# A nanobody against a helix of an Algoriphagus antitoxin

The starting design is a 114-residue nanobody that sits against a helix of its target, using framework residues as well as all three CDR loops. The target is a putative toxin-antitoxin system antitoxin component (TIGR02293 family) from Algoriphagus.

Target sequence: MLYINSIIASNSMSLARKKFNPSSPSEKNKASKSWILETEGRNYSWKSKLERVAISREGVPFSALEVIGKKINLPIRDVLTLFDIPQTTYNKKRRENALLGGKETEAVLMITEILDFGIEVFNGETEKFLRWLKKPNQSLGGMSPESFFDSITGIQEVKNCLNRLEYGNLA

Starting nanobody: QVQLQESGGGLVQAGGSLRLSCAASGSIYSSDYAGWYRQAPGKQREFVAISGNDETAYAGSVKGRFTISRDNAKNTVYLQMNSLEPEDTAVYYCNVQTPRGNYWGQGTQVTVSA

Predicted starting complex, target first:
Amino acid sequence: MLYINSIIASNSMSLARKKFNPSSPSEKNKASKSWILETEGRNYSWKSKLERVAISREGVPFSALEVIGKKINLPIRDVLTLFDIPQTTYNKKRRENALLGGKETEAVLMITEILDFGIEVFNGETEKFLRWLKKPNQSLGGMSPESFFDSITGIQEVKNCLNRLEYGNLA
Amino acid sequence: QVQLQESGGGLVQAGGSLRLSCAASGSIYSSDYAGWYRQAPGKQREFVAISGNDETAYAGSVKGRFTISRDNAKNTVYLQMNSLEPEDTAVYYCNVQTPRGNYWGQGTQVTVSA
């Protein structure tokens, strides 16, 4: 790593000075860590993009949306809005213990990864991270990071914002 | 649109081997995800094996016994299944995911008798 030298050289005016390390925590965590999604009937774990794709093709149950809502302190009604799922459809599928489609499953898994990373970027201060998710953000065009969870591309943009915070590129 | 055709299923005694093939009607590149899933009667479809970007991953129940591979010249994905157990009895489905779409085969039956 040589992030310390570049941080010192590149930023004397920013608010949060940033710090840094030579390797990305998300990549280091991915290399040494597995993610877990705990649902009522089954736990899912993955440690690579390939395994995430495999689970996406299998599907996770609709109850995983409640797990996401709990993690981000968002009522299920609002989670369903992010996923464009009508309440009546959710109620039926939840009761049937049905599985989400591939795209929705991938989003759930990627959001799980982002939540773990975001809490780490905020030094374990979960409530600070959750507030950041909900506040307007200049690098996202004035929209909240949470509002970007409605697409795979949006989820990746939130990850990019977190990477910039970790490496001293504050918005 | 890519069409997928599985073959190689059948009846085999426990401890035996089968090789499944999945032929694609179009090119499959190493960056595309290709995999195998299975569904036993009365159960939901479950992951078996996947390949992409020169990496592979397996369900825990088949690791060490099953091997996924590809033949680029034939646009074909294989699943070598060794040391088969009655619990491996299922319809096996090929799946290929490309930037253009997500494709499934019609399935091939594998039956493992005691």

Numbering runs sequentially along each chain and follows no antibody scheme. All structures here are computed, and each mutation's effect is inferred from the predicted interface rather than measured.

The binder's Y33, F47, I50 and A57 cover a hydrophobic patch formed by target L50, V53 and A54. Binder Y37 hydrogen-bonds to the backbone of target A54 and rests against target R57 and E58, while the backbone of binder F47 bonds to that same glutamate. From CDR3, Q97 and N102 hydrogen-bond to target R57, and framework Q44 meets target L99.

Each step mutates the best design so far, called the incumbent.

## CDR3 and the target's arginine

Is predicted binding lost with Q to E at position 97, where the binder's glutamine hydrogen-bonds to target R57? No, it is gained, and E97 is carried forward.

The hydrogen bond becomes a salt bridge, and the likely benefit is a negative charge facing the arginine on a side chain of similar reach. The pose also shifts. Binder Y37 trades its bond to the backbone of target A54 for one to target R57, binder F47 meets that arginine too, and binder E55 bonds to target S48.

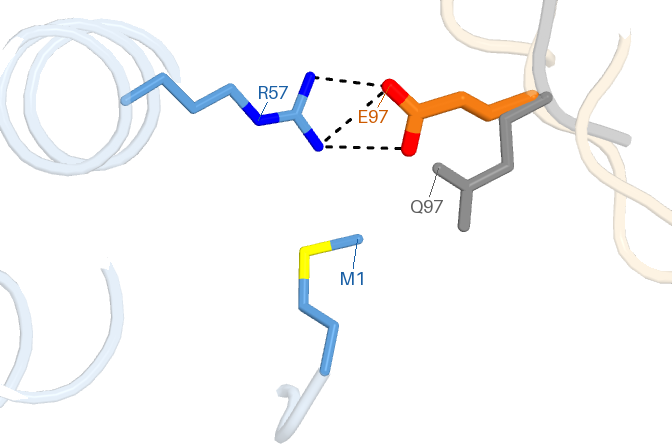
Q to E at position 97 near target M1 and R57, with the old binder laid onto the new pose, the old side chain gray, the new one orange and target residues blue. These views use one predicted model apiece and draw its polar contacts as dashes; the description keeps to bonds found in a majority of the models.

## CDR1 and CDR2 around the hydrophobic patch

How does the design fare with Y to M at position 33 and Y to G at position 58? In CDR1, Y33 lies against target L50, while Y58 in CDR2 only grazes target A54. The variant probably outperforms the incumbent, and both mutations stay.

M33 brushes target L50 and R57, G58 has no stable contact, and another shift in pose brings binder A59 against target E58. Shedding aromatic bulk may let the surfaces settle together, though neither mutation can be credited alone.

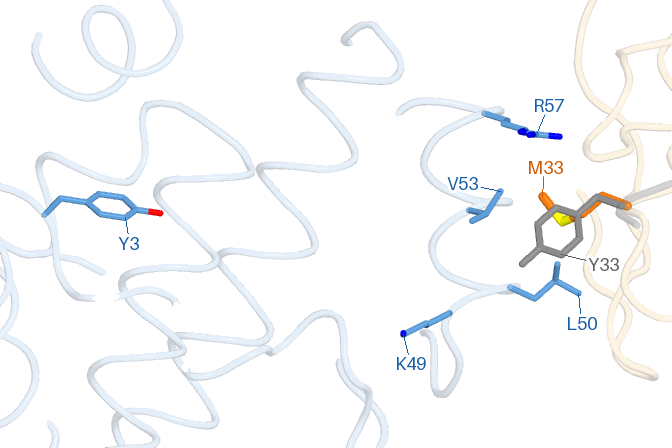
Y to M at position 33, with target residues including L50, V53 and R57.

Does a variant with M to I at position 33 and I to F at position 50 retain, exceed or fall short of the incumbent's binding? Binder M33 lightly contacts target L50 and R57, and binder I50 leans on target L50. The prediction falls far short, so both mutations are dropped.

No reliable pose emerges from which to read contacts. A branched residue and a rigid ring may crowd the patch.

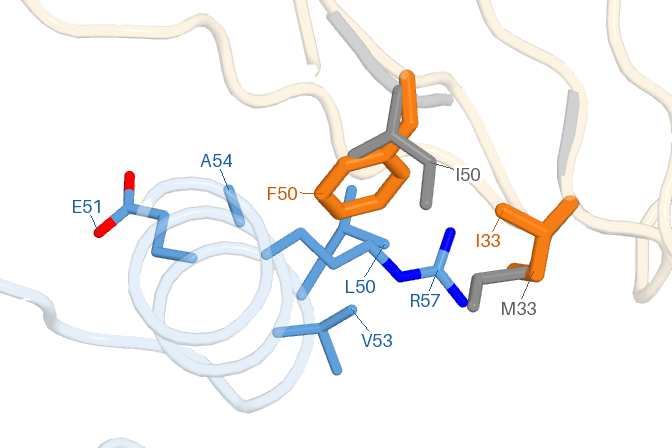
M to I at position 33 and I to F at position 50, laid onto the earlier pose beside target L50, V53, A54 and R57.

Is binding lost with A to I at position 57 and E to D at position 97? Binder A57 sits against target E51, and E97 holds the salt bridge to target R57. Yes, predicted binding declines sharply, and the incumbent stays.

The variant cannot be placed with confidence. Isoleucine may be too large for the alanine's space, aspartate may be too short to reach the arginine, or both.

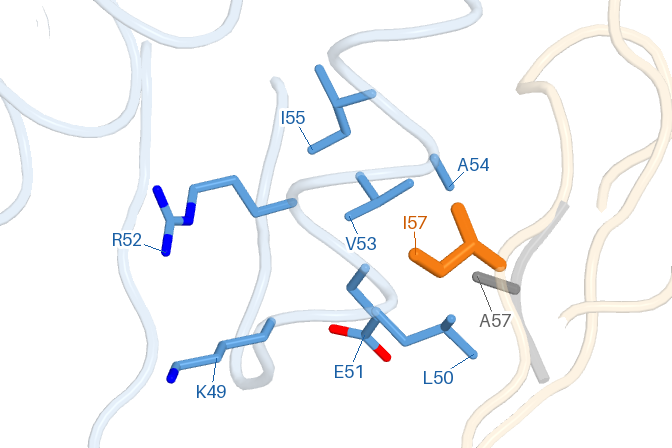
A to I at position 57, laid onto the earlier pose near target L50, E51 and A54.

What is the effect of E to Y at position 55, where the CDR2 glutamate hydrogen-bonds to target S48 and touches target L50? It probably underperforms the incumbent by a wide margin, so E55 stays.

This mutation alone leaves the pose uncertain. A bulky tyrosine plausibly cannot reproduce the way the carboxylate accepts a hydrogen bond from the loop just before the helix.

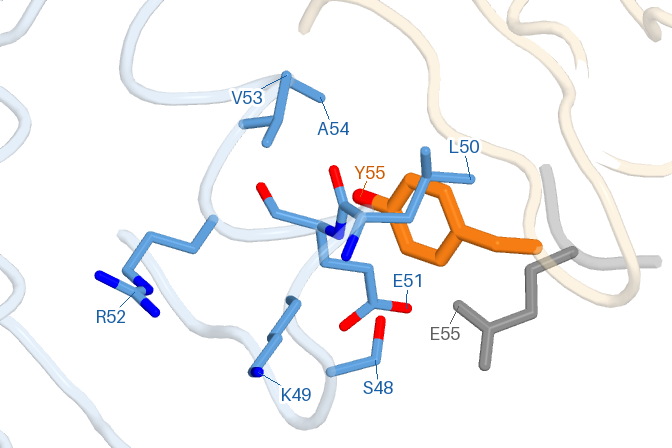
E to Y at position 55, laid onto the earlier pose near target S48, L50 and E51.

Where do I to P at position 50 and S to L at position 51 leave the design? Binder I50 presses on target L50, which binder S51 only skims. Expected binding falls far short of the incumbent's, and neither mutation is kept.

There is no dependable pose. Proline removes a backbone hydrogen-bond donor and could distort the strand leading into CDR2, although the larger leucine may also contribute.

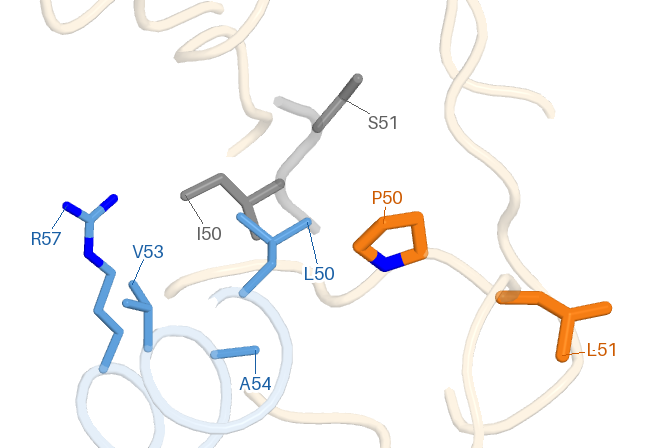
I to P at position 50 and S to L at position 51, laid onto the earlier pose by target L50, V53, A54 and R57.

Is binding lost with I to L at position 50 and G to T at position 52? Both original residues meet target L50, the isoleucine firmly and the glycine faintly. No, predicted binding is preserved, but without a gain the incumbent stays.

The binder's new leucine reaches target L50 and R57, and T52 settles against target L50. Binder E55 also comes close to the like-charged target E51. Position 50 seems to accept another aliphatic side chain of the same size.

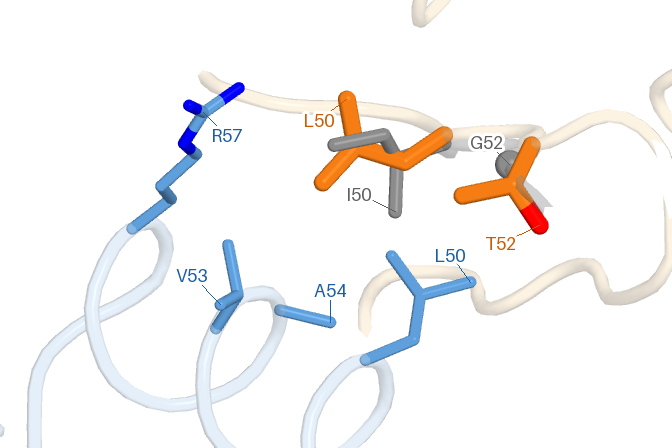
I to L at position 50 and G to T at position 52, with target L50, V53, A54 and R57.

How does a variant with Y to P at position 29 and G to K at position 52 compare? Y29 in CDR1 has no lasting target contact, and binder G52 just reaches target L50. It probably outperforms the incumbent and takes its place.

P29 still makes no steady contact and K52 only grazes target L50, so their own contacts do not explain the gain. Binder I50, however, now extends across target V53 and A54, while binder E55 sits near target E51. One or both mutations may reshape the loops and improve the fit indirectly.

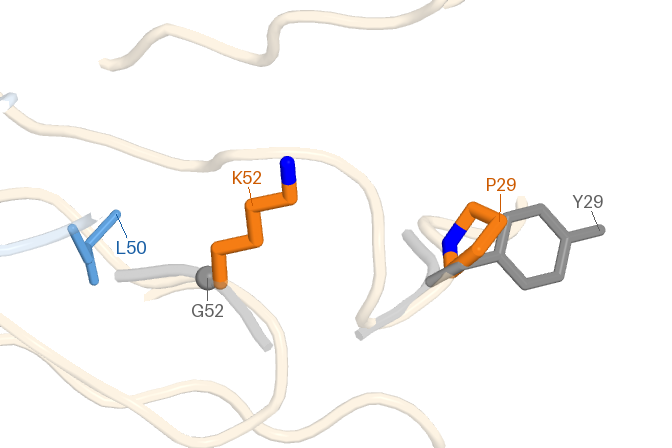
G to K at position 52 and Y to P at position 29, with target L50.

Do I to F at position 50 and S to A at position 51 raise, maintain or lower binding? Binder I50 now covers target L50, V53 and A54, and binder S51 brushes target L50. Predicted binding falls far below the incumbent's, and the pair is discarded.

F50 touches the same patch plus target R57, while A51 has no steady contact. The contacts alone do not explain so large a drop. Both variants carrying F50 fare badly, which suggests the ring fits poorly, though neither tests it alone.

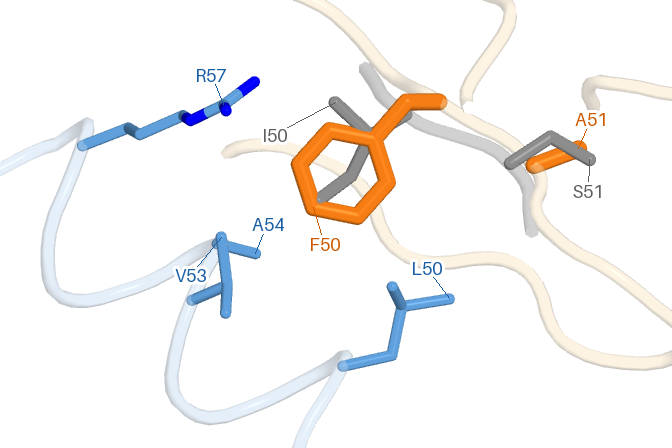
I to F at position 50 and S to A at position 51, with target L50, V53, A54 and R57.

## Along the helix face

Is binding lost with M to Y at position 33 and E to Q at position 97, which restore the starting residues? Binder M33 now rests on target L50, and E97 pairs with target R57. Yes, modelled binding declines, so M33 and E97 remain.

Y33 still meets target L50, but Q97 offers only a hydrogen bond in place of the salt bridge. Binder Y37 loses its bond to target R57, and binder I50 loses target V53 and A54. This fits the earlier sign that charge matters at position 97, although the tyrosine may share responsibility.

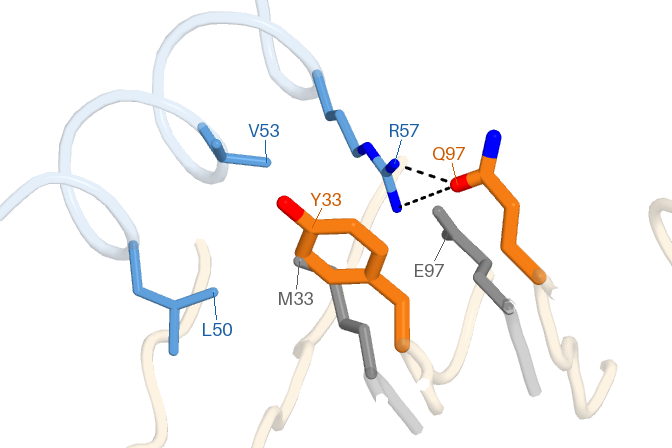
M to Y at position 33 and E to Q at position 97, with target L50, V53 and R57.

What happens with S to Q at position 51 and A to W at position 59? These CDR2 residues make only glancing contact, with target L50 and E58 respectively. The variant probably underperforms the incumbent and is set aside.

Q51 stays marginal, while W59 spreads over target E51, A54 and I55. Meanwhile, the backbone hydrogen bond from binder G60 to target E58 disappears. The large ring may gain its contacts by displacing the neighbouring backbone.

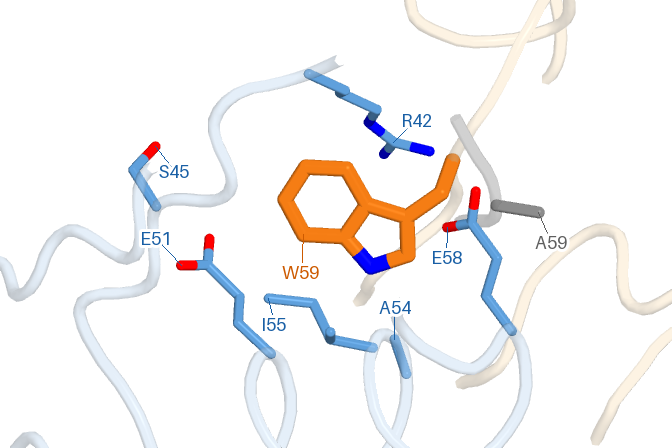
A to W at position 59, with target residues including E51, A54, I55 and E58.

## The rim of the patch

Does a variant with S to T at position 51 and T to S at position 56 match, beat or trail the incumbent? Both binder residues only skim target L50. It is predicted to match it, and is not adopted.

The replacements touch that leucine just as lightly. Exchanging small hydroxyl-bearing side chains at the periphery probably changes little.

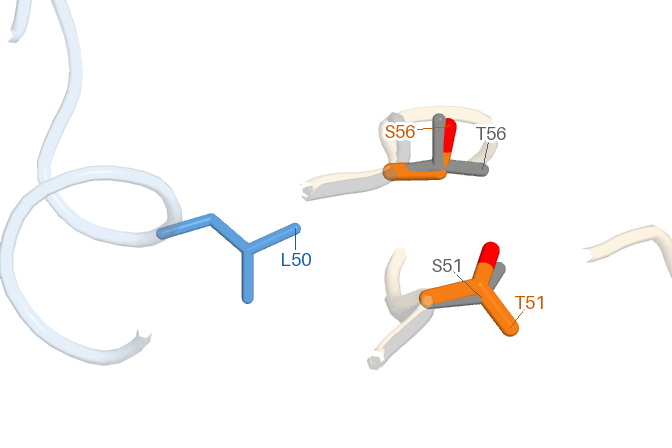
S to T at position 51 and T to S at position 56, with target L50.

Is binding lost with I to T at position 50 and A to S at position 57? Binder I50 spans target L50, V53 and A54, and binder A57 nestles against target L50 and E51. Yes, predicted binding drops steeply, and the incumbent stands.

No trustworthy pose results. Both mutations put hydroxyl groups against a largely nonpolar surface, where they may give up water without finding a new partner.

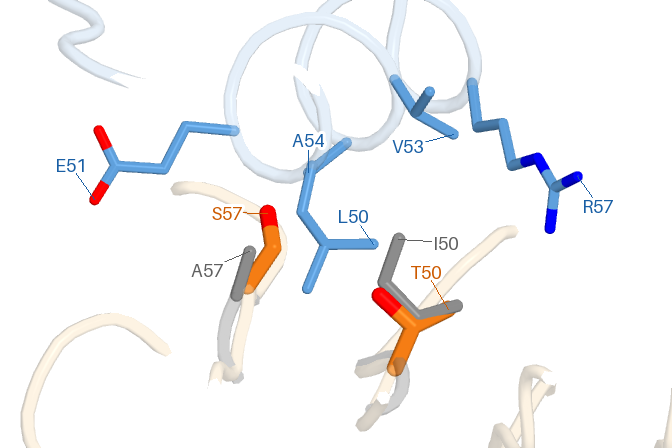
I to T at position 50 and A to S at position 57, laid onto the earlier pose near target L50, E51, V53 and A54.

How does M to L at position 33 affect the binder, whose methionine lies against target L50? The variant probably matches the incumbent, which keeps M33.

L33 makes light contact with target L50 and R57. This position appears to tolerate either of these medium-sized hydrophobic residues.

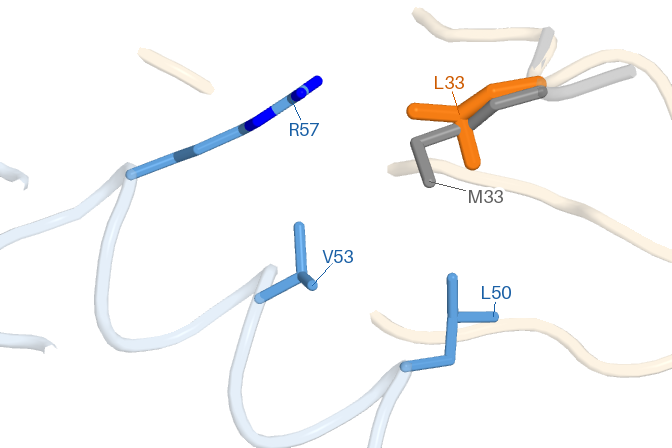
M to L at position 33, with target L50, V53 and R57.

Does A to D at position 57 retain, exceed or fall short of the incumbent's binding? The binder's alanine is tucked against target L50 and E51. Computed binding falls far short, so A57 stays.

The pose is too uncertain to interpret. Aspartate would probably put extra bulk and a negative charge beside a leucine and a glutamate, suiting neither.

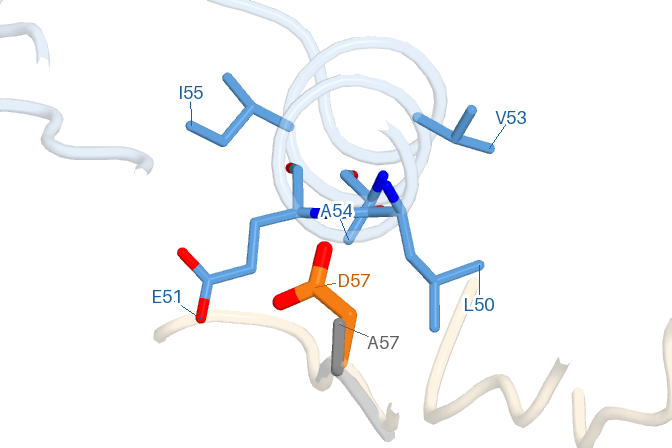
A to D at position 57, laid onto the earlier pose near target L50, E51 and A54.

## The whole interface

The best design is the incumbent formed at the eighth step. It carries Y to P at position 29, Y to M at position 33, G to K at position 52, Y to G at position 58 and Q to E at position 97. Its predicted binding is far better than the starting design's, and its interface is modelled with moderate confidence.

Final nanobody: QVQLQESGGGLVQAGGSLRLSCAASGSIPSSDMAGWYRQAPGKQREFVAISKNDETAGAGSVKGRFTISRDNAKNTVYLQMNSLEPEDTAVYYCNVETPRGNYWGQGTQVTVSA

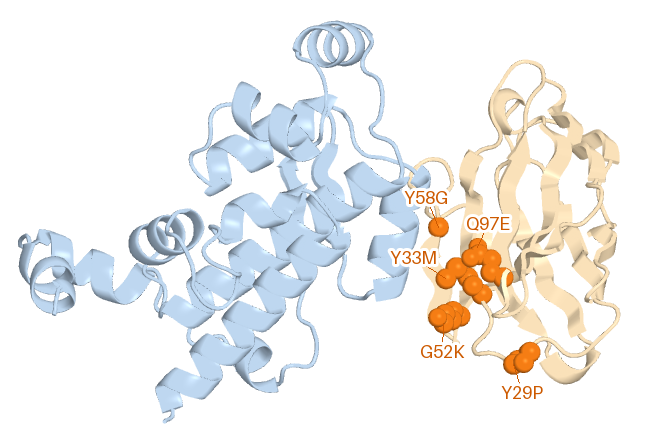
The final complex, with the target pale blue, the binder pale orange and side chains that differ from the start as orange spheres.

The predictions favor a binder that covers the target's L50, V53 and A54 with modestly sized hydrophobic residues and makes polar contacts on either side. On one side, glutamate at binder position 97 pairs with target R57, the only gain traced to a single mutation. Framework Y37 and F47 meet the same arginine, and the backbone of binder G60 bonds to target E58. On the other side, binder E55 bonds to target S48 and is strongly preferred to tyrosine, despite lying near target E51.

Over the patch, the predictions favor isoleucine or leucine at binder position 50, methionine or leucine at 33, and a small, nonpolar alanine at 57. They argue directly against aspartate at 57. With less certainty, because these mutations come in pairs, they also disfavor phenylalanine, proline or threonine at 50, isoleucine or serine at 57, tryptophan at 59 and aspartate at 97. On this helix, suitable size and charge appear to matter more than how much of the target a side chain touches.